Designing a helical minibinder against NsrR

The site on NsrR, a bacterial nitrite-sensitive transcriptional repressor, poses a problem of mixed chemistry. Lysines, serines and a histidine lie beside methionine and valine on one helix, with a short strand and an arginine-bearing, glycine-rich loop nearby. A binder must cover the nonpolar surface while leaving the charged and polar groups with partners or access to water.

Target sequence: MYLTQHTDYGLRVLIYTAINDDALVNISTIAVTYGISKSHLMKVVTALVKGGFLHSVRGKGGGLRLAAPPDRINIGSVVRHLEPMQLVECMGENNECLITPSCRLTGILGGAMKSFFTYLDGFTLQDLLNKPTYDLLYEPRIPIAVQ

Starting binder, 74 residues: GARRELRRLARQMKRIGRKMEKASGGEQERLKEEWLKKFLRFPDLLDDNGLDKDPEFEKMLDAFIDVMFEYKIA

A model of the two together, with the target as the first chain:
């Protein structure tokens, strides 16, 4: 199993947006923070909005926020939405595998995929937020000196 | 080449954008869907041809991002 850059960027976008939930987040800021191309981020953001993980907010320059609290955003659901999960020819529309009708391999790999997502379904976006990551990615809006 | 195809795609998207500005209701929603289909090809063409940092196309991408949020297309 190999996760694409698309899914990696999607999880990074969600983490950044969750940490900076006190303001609208724009795509250019995310691109600068992670050193990633805006073109890749646009595909990822579009997919996340369509999947119901992000809300886009009207306005020049664009703005993003989470569609739900981080503890209600399931990691298995995010990965399932972003990853095209076809491991072997037998699982695709254009199947030319000679052994497909009696293929034990498809069943074994299907079980492995199910186990992979069963594990990820046990986690939420909240589980990815920790103090070192927060300190690295948070963009202050009001001076911290105010207690 | 790739630059010519990117410019053609951008012209098509700008044309649709102008139509969306004047449209309402179901016609506007149909135009948003058409616009989004073309938009999703734009990043692929940039990445496949090493043009994702080209200033001309980066400016176009920023303009299309603005349109996407203006009309809440995604």
């Amino acid at each position: 199993m190999y996760l694409t850059q698309h899914t990696d960027y999607g999880l990074r976008v969600l983490i950044y947006t969750a940490i900076n939930d006190d303001a609208l987040v724009n795509i250019s800021t995310i691109a600068v923070t992670y050193g990633i191309s805006k073109s890749h981020l646009m595909k990822v953001v579009t997919a996340l909005v369509k999947g119901g993980f992000l809300h886009s907010v009207r306005g020049k320059g664009g703005g993003l926020r989470l569609a739900a609290p981080p503890d209600r955003i399931n990691i298995g659901s995010v990965v399932r939405h972003l990853e095209p999960m076809q491991l072997v020819e037998c699982m695709g529309e254009n199947n030319e595998c000679l052994i497909t009708p009696s293929c034990r391999l498809t069943g074994i790999l299907g079980g492995a995929m199910k186990s992979f997502f069963t594990y990820l379904d046990g986690f939420t976006l909240q589980d990815l937020l920790n103090k070192p990551t927060y300190d690295l990615l948070y963009e202050p809006r009001i001076p911290i000196a105010v207690q | 080449g790739a630059r010519r195809e990117l410019r053609r795609l951008a012209r098509q998207m700008k044309r649709i954008g102008r139509k969306m500005e004047k449209a309402s209701g179901g016609e506007q929603e149909r135009l948003k869907e058409e616009w989004l289909k073309k938009f999703l090809r734009f990043p692929d063409l940039l990445d496949d041809n090493g043009l994702d940092k080209d200033p001309e196309f980066e400016k176009m991408l920023d303009a299309f991002i603005d349109v996407m949020f203006e009309y809440k297309i995604a």

Every structure and binding outcome here comes from computation, not experiment. Each mutant is built on, and compared with, the best design so far, called the template. All mutations are in the binder, which meets the target mainly through helices 2 and 3.

1. D52P lowers predicted binding sharply relative to the template. Binder D52 lies in the loop between these helices, against target S37. The mutant cannot be placed on the target with confidence, so there are no new contacts to interpret. Proline restricts the backbone and may distort the connection between the helices. The template keeps D52.

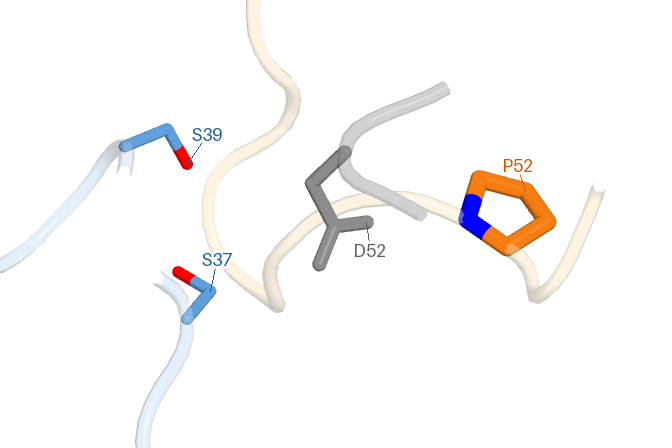
D52P laid onto the template's pose near target S37 and S39, with the old side chain gray, the new one orange and target residues blue. In every panel, a dashed line is a polar contact in that particular model; the description keeps to bonds found in a majority of the models.

2. Following D52E, predicted binding is essentially unaltered. The longer acid gives up the contact with target S37 and only grazes target S39. That contact therefore seems dispensable, which suggests that proline's effect arises in the backbone. D52 stays.

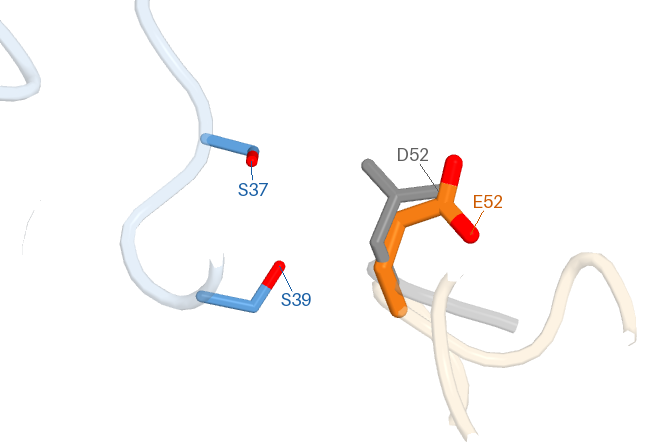
D52E beside target S37 and S39.

3. With P43A, predicted binding goes up by a large margin. Alanine touches target S39 and K43 from helix 2, just as proline does, but its neighbors gain contacts. Binder L46 now meets target S39, while binder D47 adds a hydrogen bond to target S37 and a salt bridge to target K43. Proline lacks the amide hydrogen that a regular helix uses, so replacing it plausibly lets this stretch settle against the target. The mutant becomes the template.

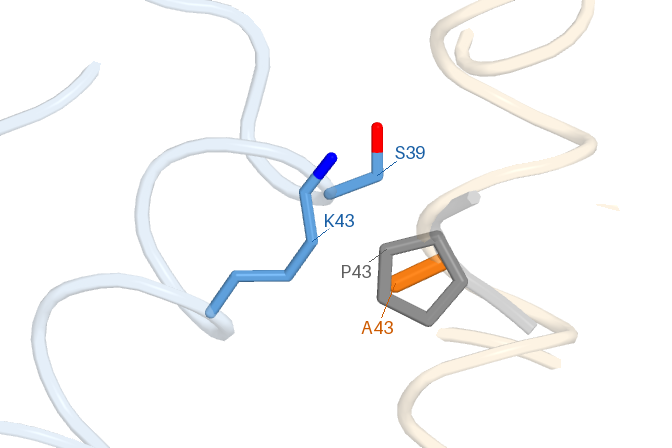
P43A beside target S39 and K43.

4. D44N leaves predicted binding level with the template. On helix 2, the salt bridge to target K43 becomes a hydrogen bond. Binder D47 also gains hydrogen bonds to target S39 and the backbone of target H40, and binder F69 reaches target M42. A neutral polar partner appears adequate here, perhaps because D47 also pairs with the lysine. D44 is retained.

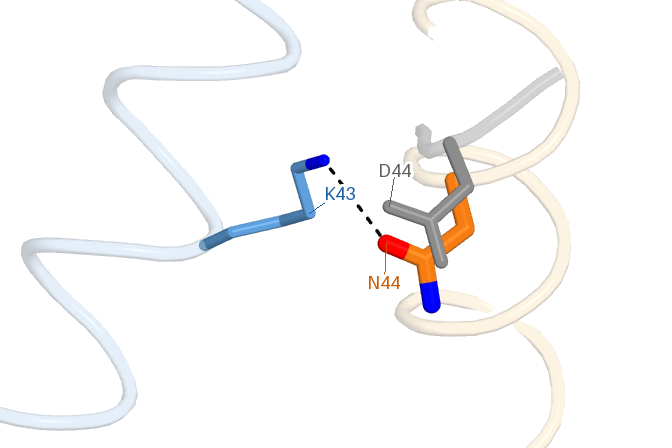
D44N beside target K43.

5. After D62N, predicted binding is about the same. This helix 3 position trades its salt bridge with target K38 for a hydrogen bond. Binder E58 offers that lysine another acid, which may explain why the charge at position 62 can be spared. The template is unchanged.

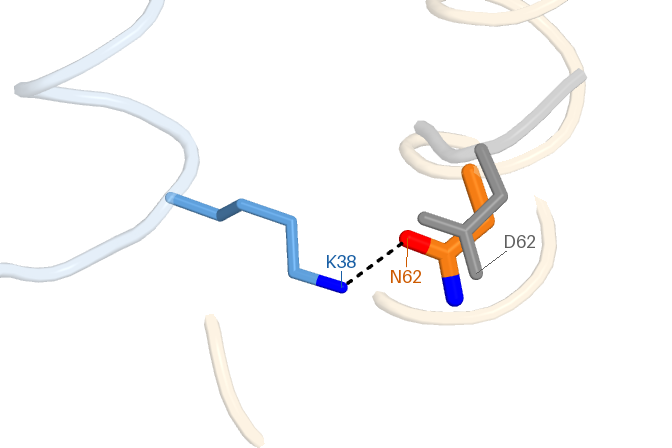
D62N beside target K38.

6. With D47E, predicted binding stays put. On helix 2, glutamate preserves the aspartate's hydrogen bond and packing with target H40, along with the salt bridge to target K43, but loses the hydrogen bond to target S37. The site seems to accommodate an acid of either length. D47 remains.

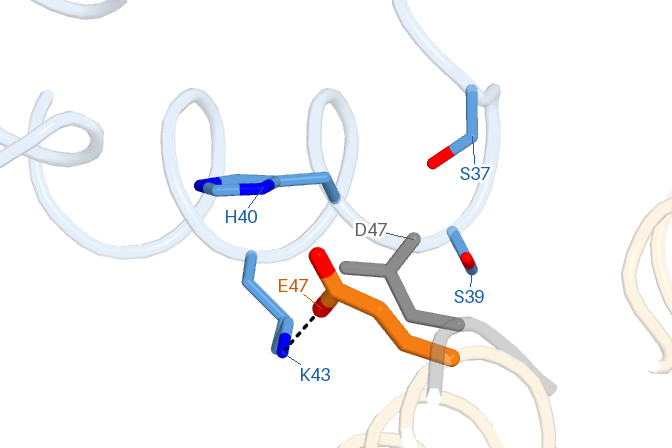
D47E among target S37, S39, H40 and K43.

7. M68W raises predicted binding over the template. From helix 3, methionine reaches only target M42. Tryptophan spreads across target M42, V45, T46, V49 and S56, and forms a hydrogen bond to T46. Elsewhere, binder I65 reaches target I27, binder K72 hydrogen-bonds to the backbone of target S56, and binder D47 to target S39, although binder L40 loses touch with target T46. The indole probably suits this patch because it combines a broad nonpolar face with an NH that can satisfy a hydroxyl. This mutant, P43A+M68W, becomes the template.

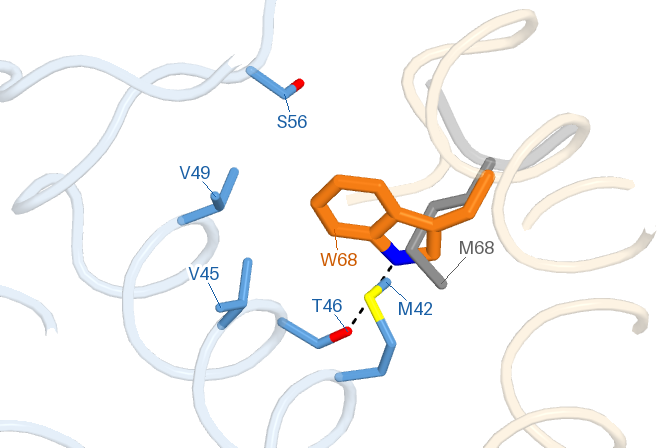
M68W among target M42, V45, T46, V49 and S56.

8. Following E70Q, predicted binding shows no real change. In the template, E70 on helix 3 has a backbone hydrogen bond with target R58, whereas glutamine merely brushes target R58 and G59. Neither that bond nor the negative charge seems to contribute much. E70 is kept.

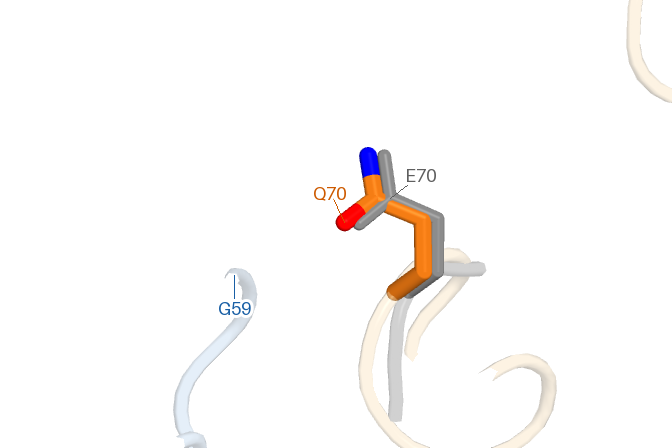
E70Q beside target G59.

9. With L40Y, predicted binding holds steady. Leucine on helix 2 rests against target K43, and tyrosine extends the contact to target T46. A larger aromatic residue evidently fits, but added contact need not bring a gain, and the contacts alone do not say why none appears here. L40 stays.

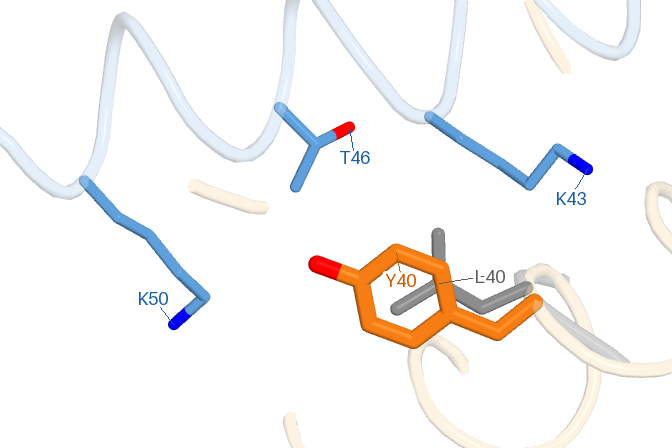
L40Y near target K43, T46 and K50.

10. E70D leaves predicted binding about even with the template. The shorter acid keeps the backbone hydrogen bond with target R58, and binder L40 regains contact with target T46. Together with E70Q, this suggests that position 70 is indifferent to modest changes in length or charge. The mutation is not carried forward.

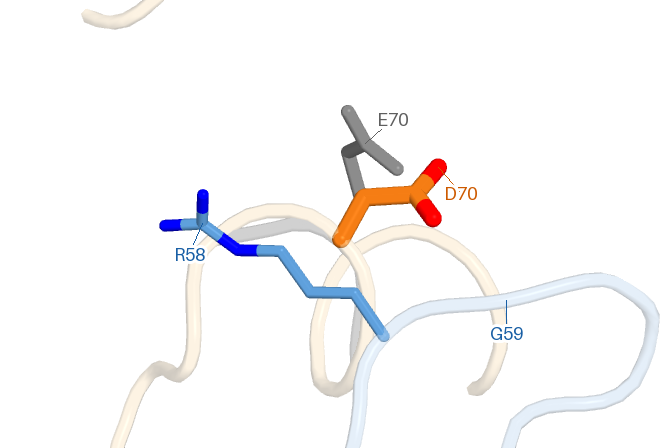
E70D beside target R58 and G59.

11. After D47M, predicted binding is much as before. Aspartate hydrogen-bonds to target S37 and S39 and forms a salt bridge with target K43. Methionine can do neither, but lies against target S39, H40 and K43. Meanwhile, binder D52 gains a hydrogen bond to target S39 and binder D44 packs against target K43. These adjustments may compensate, and exposed polar bonds often yield little net energy because water competes for them. D47 is retained.

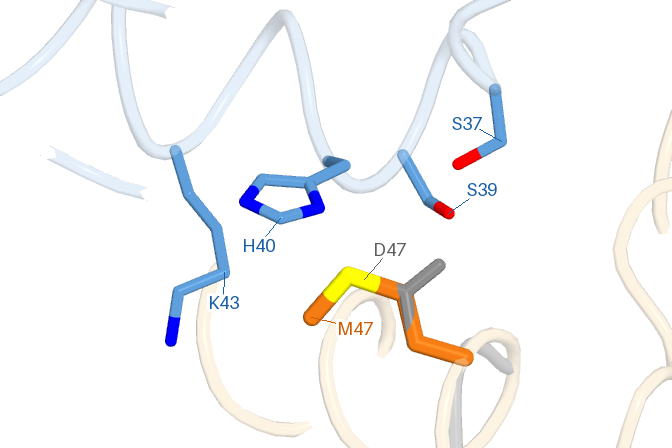
D47M among target S37, S39, H40 and K43.

12. With F39A, predicted binding goes down. Both side chains touch target M42 from helix 2, but the surrounding packing shifts. Binder I65 loses target I27 and M42, and binder W68 loses its hydrogen bond to target T46. New contacts, from binder L40 to target T46 and from W68 to target I27, do not make up the difference. The phenyl ring probably both covers M42 and braces the helix 3 side chains around it. The template keeps F39.

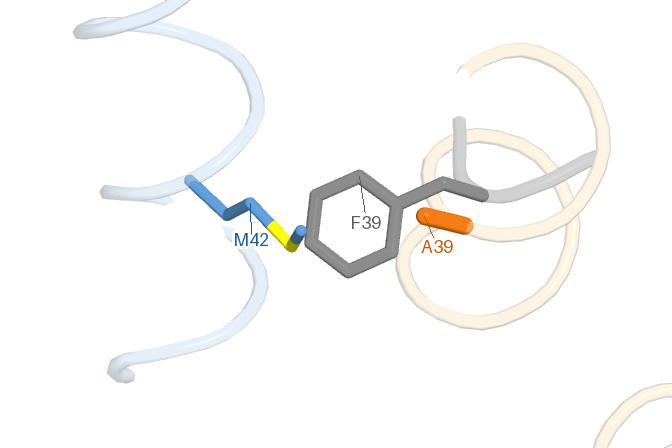
F39A beside target M42.

13. L40I leaves predicted binding flat against the template. Isoleucine meets target K43 as leucine does, presumably along the lysine's hydrocarbon stem. With tyrosine also tolerated, the position appears to accept bulky side chains of several shapes. L40 remains.

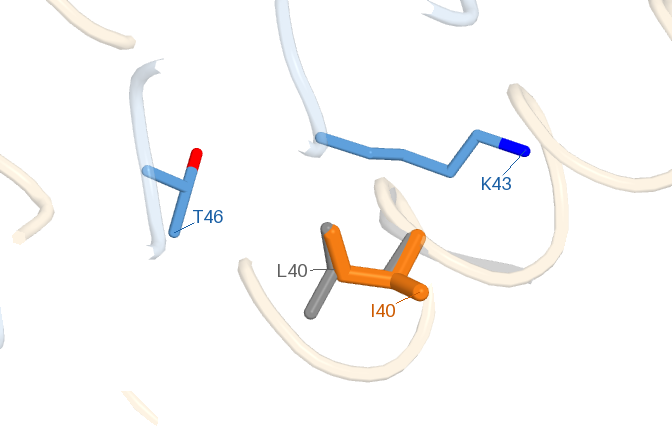
L40I near target K43 and T46.

14. Following D47E, now on the template containing W68, predicted binding is again about the same. Glutamate keeps the salt bridge to target K43 and hydrogen-bonds to target H40, but gives up the bonds to target S37 and S39. Binder D52 takes over both serines, suggesting that neighboring acids can share this role. The template stands.

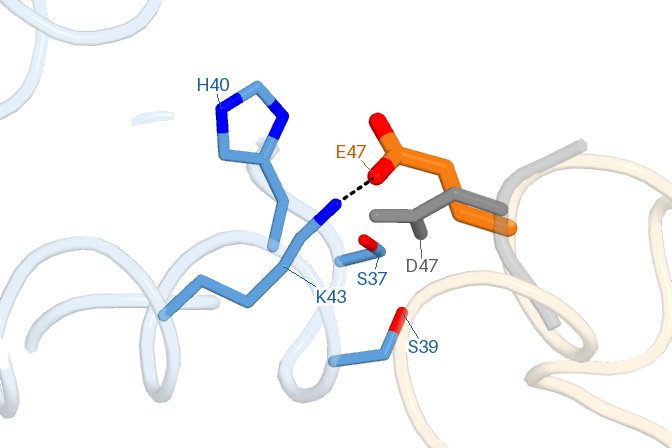
D47E in the W68 template, among target S37, S39, H40 and K43.

15. With A43E, predicted binding hardly moves. Glutamate touches target S39 and K43 as alanine does, and forms no salt bridge despite the nearby lysine. This helix 2 position apparently has room for a longer side chain, though an acid earns nothing extra. A43 is kept.

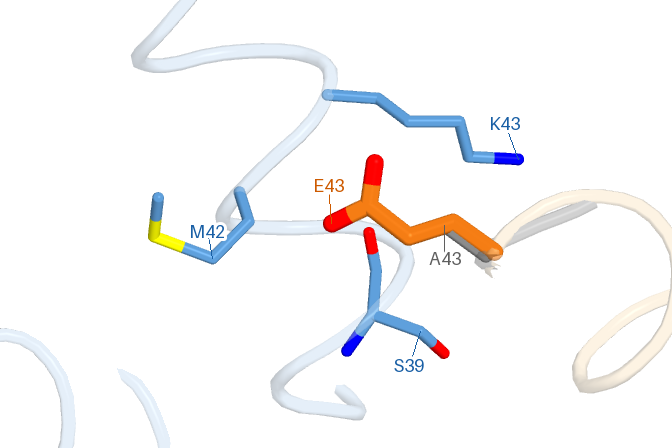
A43E near target S39, M42 and K43.

16. A43R lowers predicted binding relative to the template. Arginine keeps alanine's contacts and adds a hydrogen bond to the backbone of target S39, but it places a positive charge close to target K43. That lysine loses its salt bridge with binder D44 and its contact with binder L40, while binder L46 loses target S39. Since glutamate is tolerated, charge repulsion is a likelier cause than length alone, though arginine's bulk may contribute. The template keeps A43.

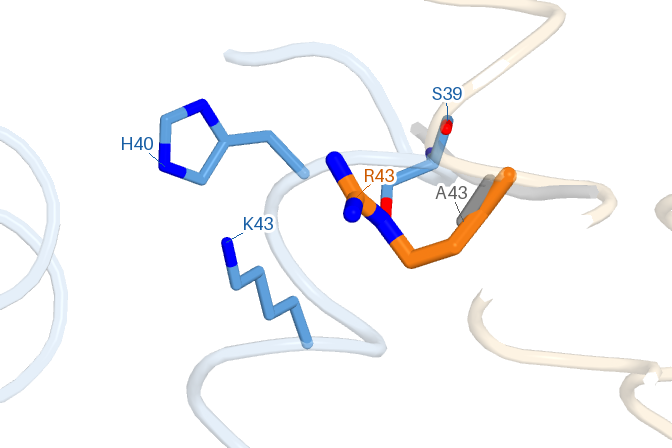
A43R near target S39, H40 and K43.

The best design overall is P43A+M68W. Its modelled interface is confident, and it is predicted to bind far better than the starting design.

Final sequence: GARRELRRLARQMKRIGRKMEKASGGEQERLKEEWLKKFLRFADLLDDNGLDKDPEFEKMLDAFIDVWFEYKIA

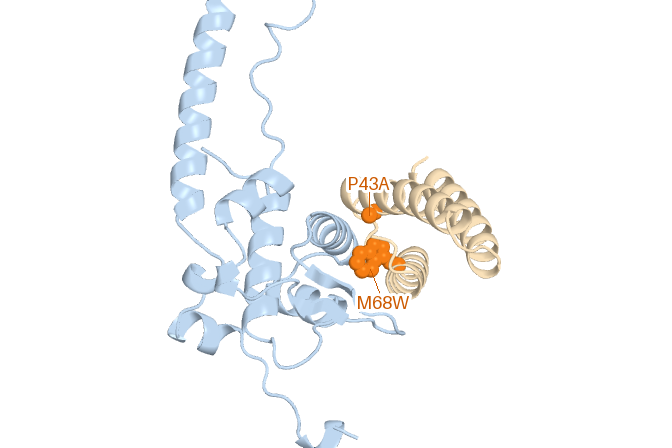
The final complex, with the target pale blue, the binder pale orange and the side chains that differ from the start as orange spheres.

For this target, the predictions favor a well-filled nonpolar center. Binder position 68 does better with tryptophan than with methionine, covering target M42, V45, T46 and V49 and hydrogen-bonding to T46. Position 39 favors a bulky side chain such as phenylalanine over target M42. Binder I65 and F69 extend this surface toward target I27 and L64, although neither is tested by mutation. Position 43, facing target S39 and K43, favors a residue that suits a helix and carries no positive charge, with alanine and glutamate serving about equally.

The polar surroundings are more forgiving in the models. Binder acids at 44 and 47 face target K43, and those at 58 and 62 face target K38, yet 44, 47 and 62 each tolerate a neutral replacement when changed singly. Positions 40 and 70 also accept the substitutions tried. The features to avoid are proline at binder position 43 or 52, arginine at 43 beside the target's lysine, and a small side chain at 39.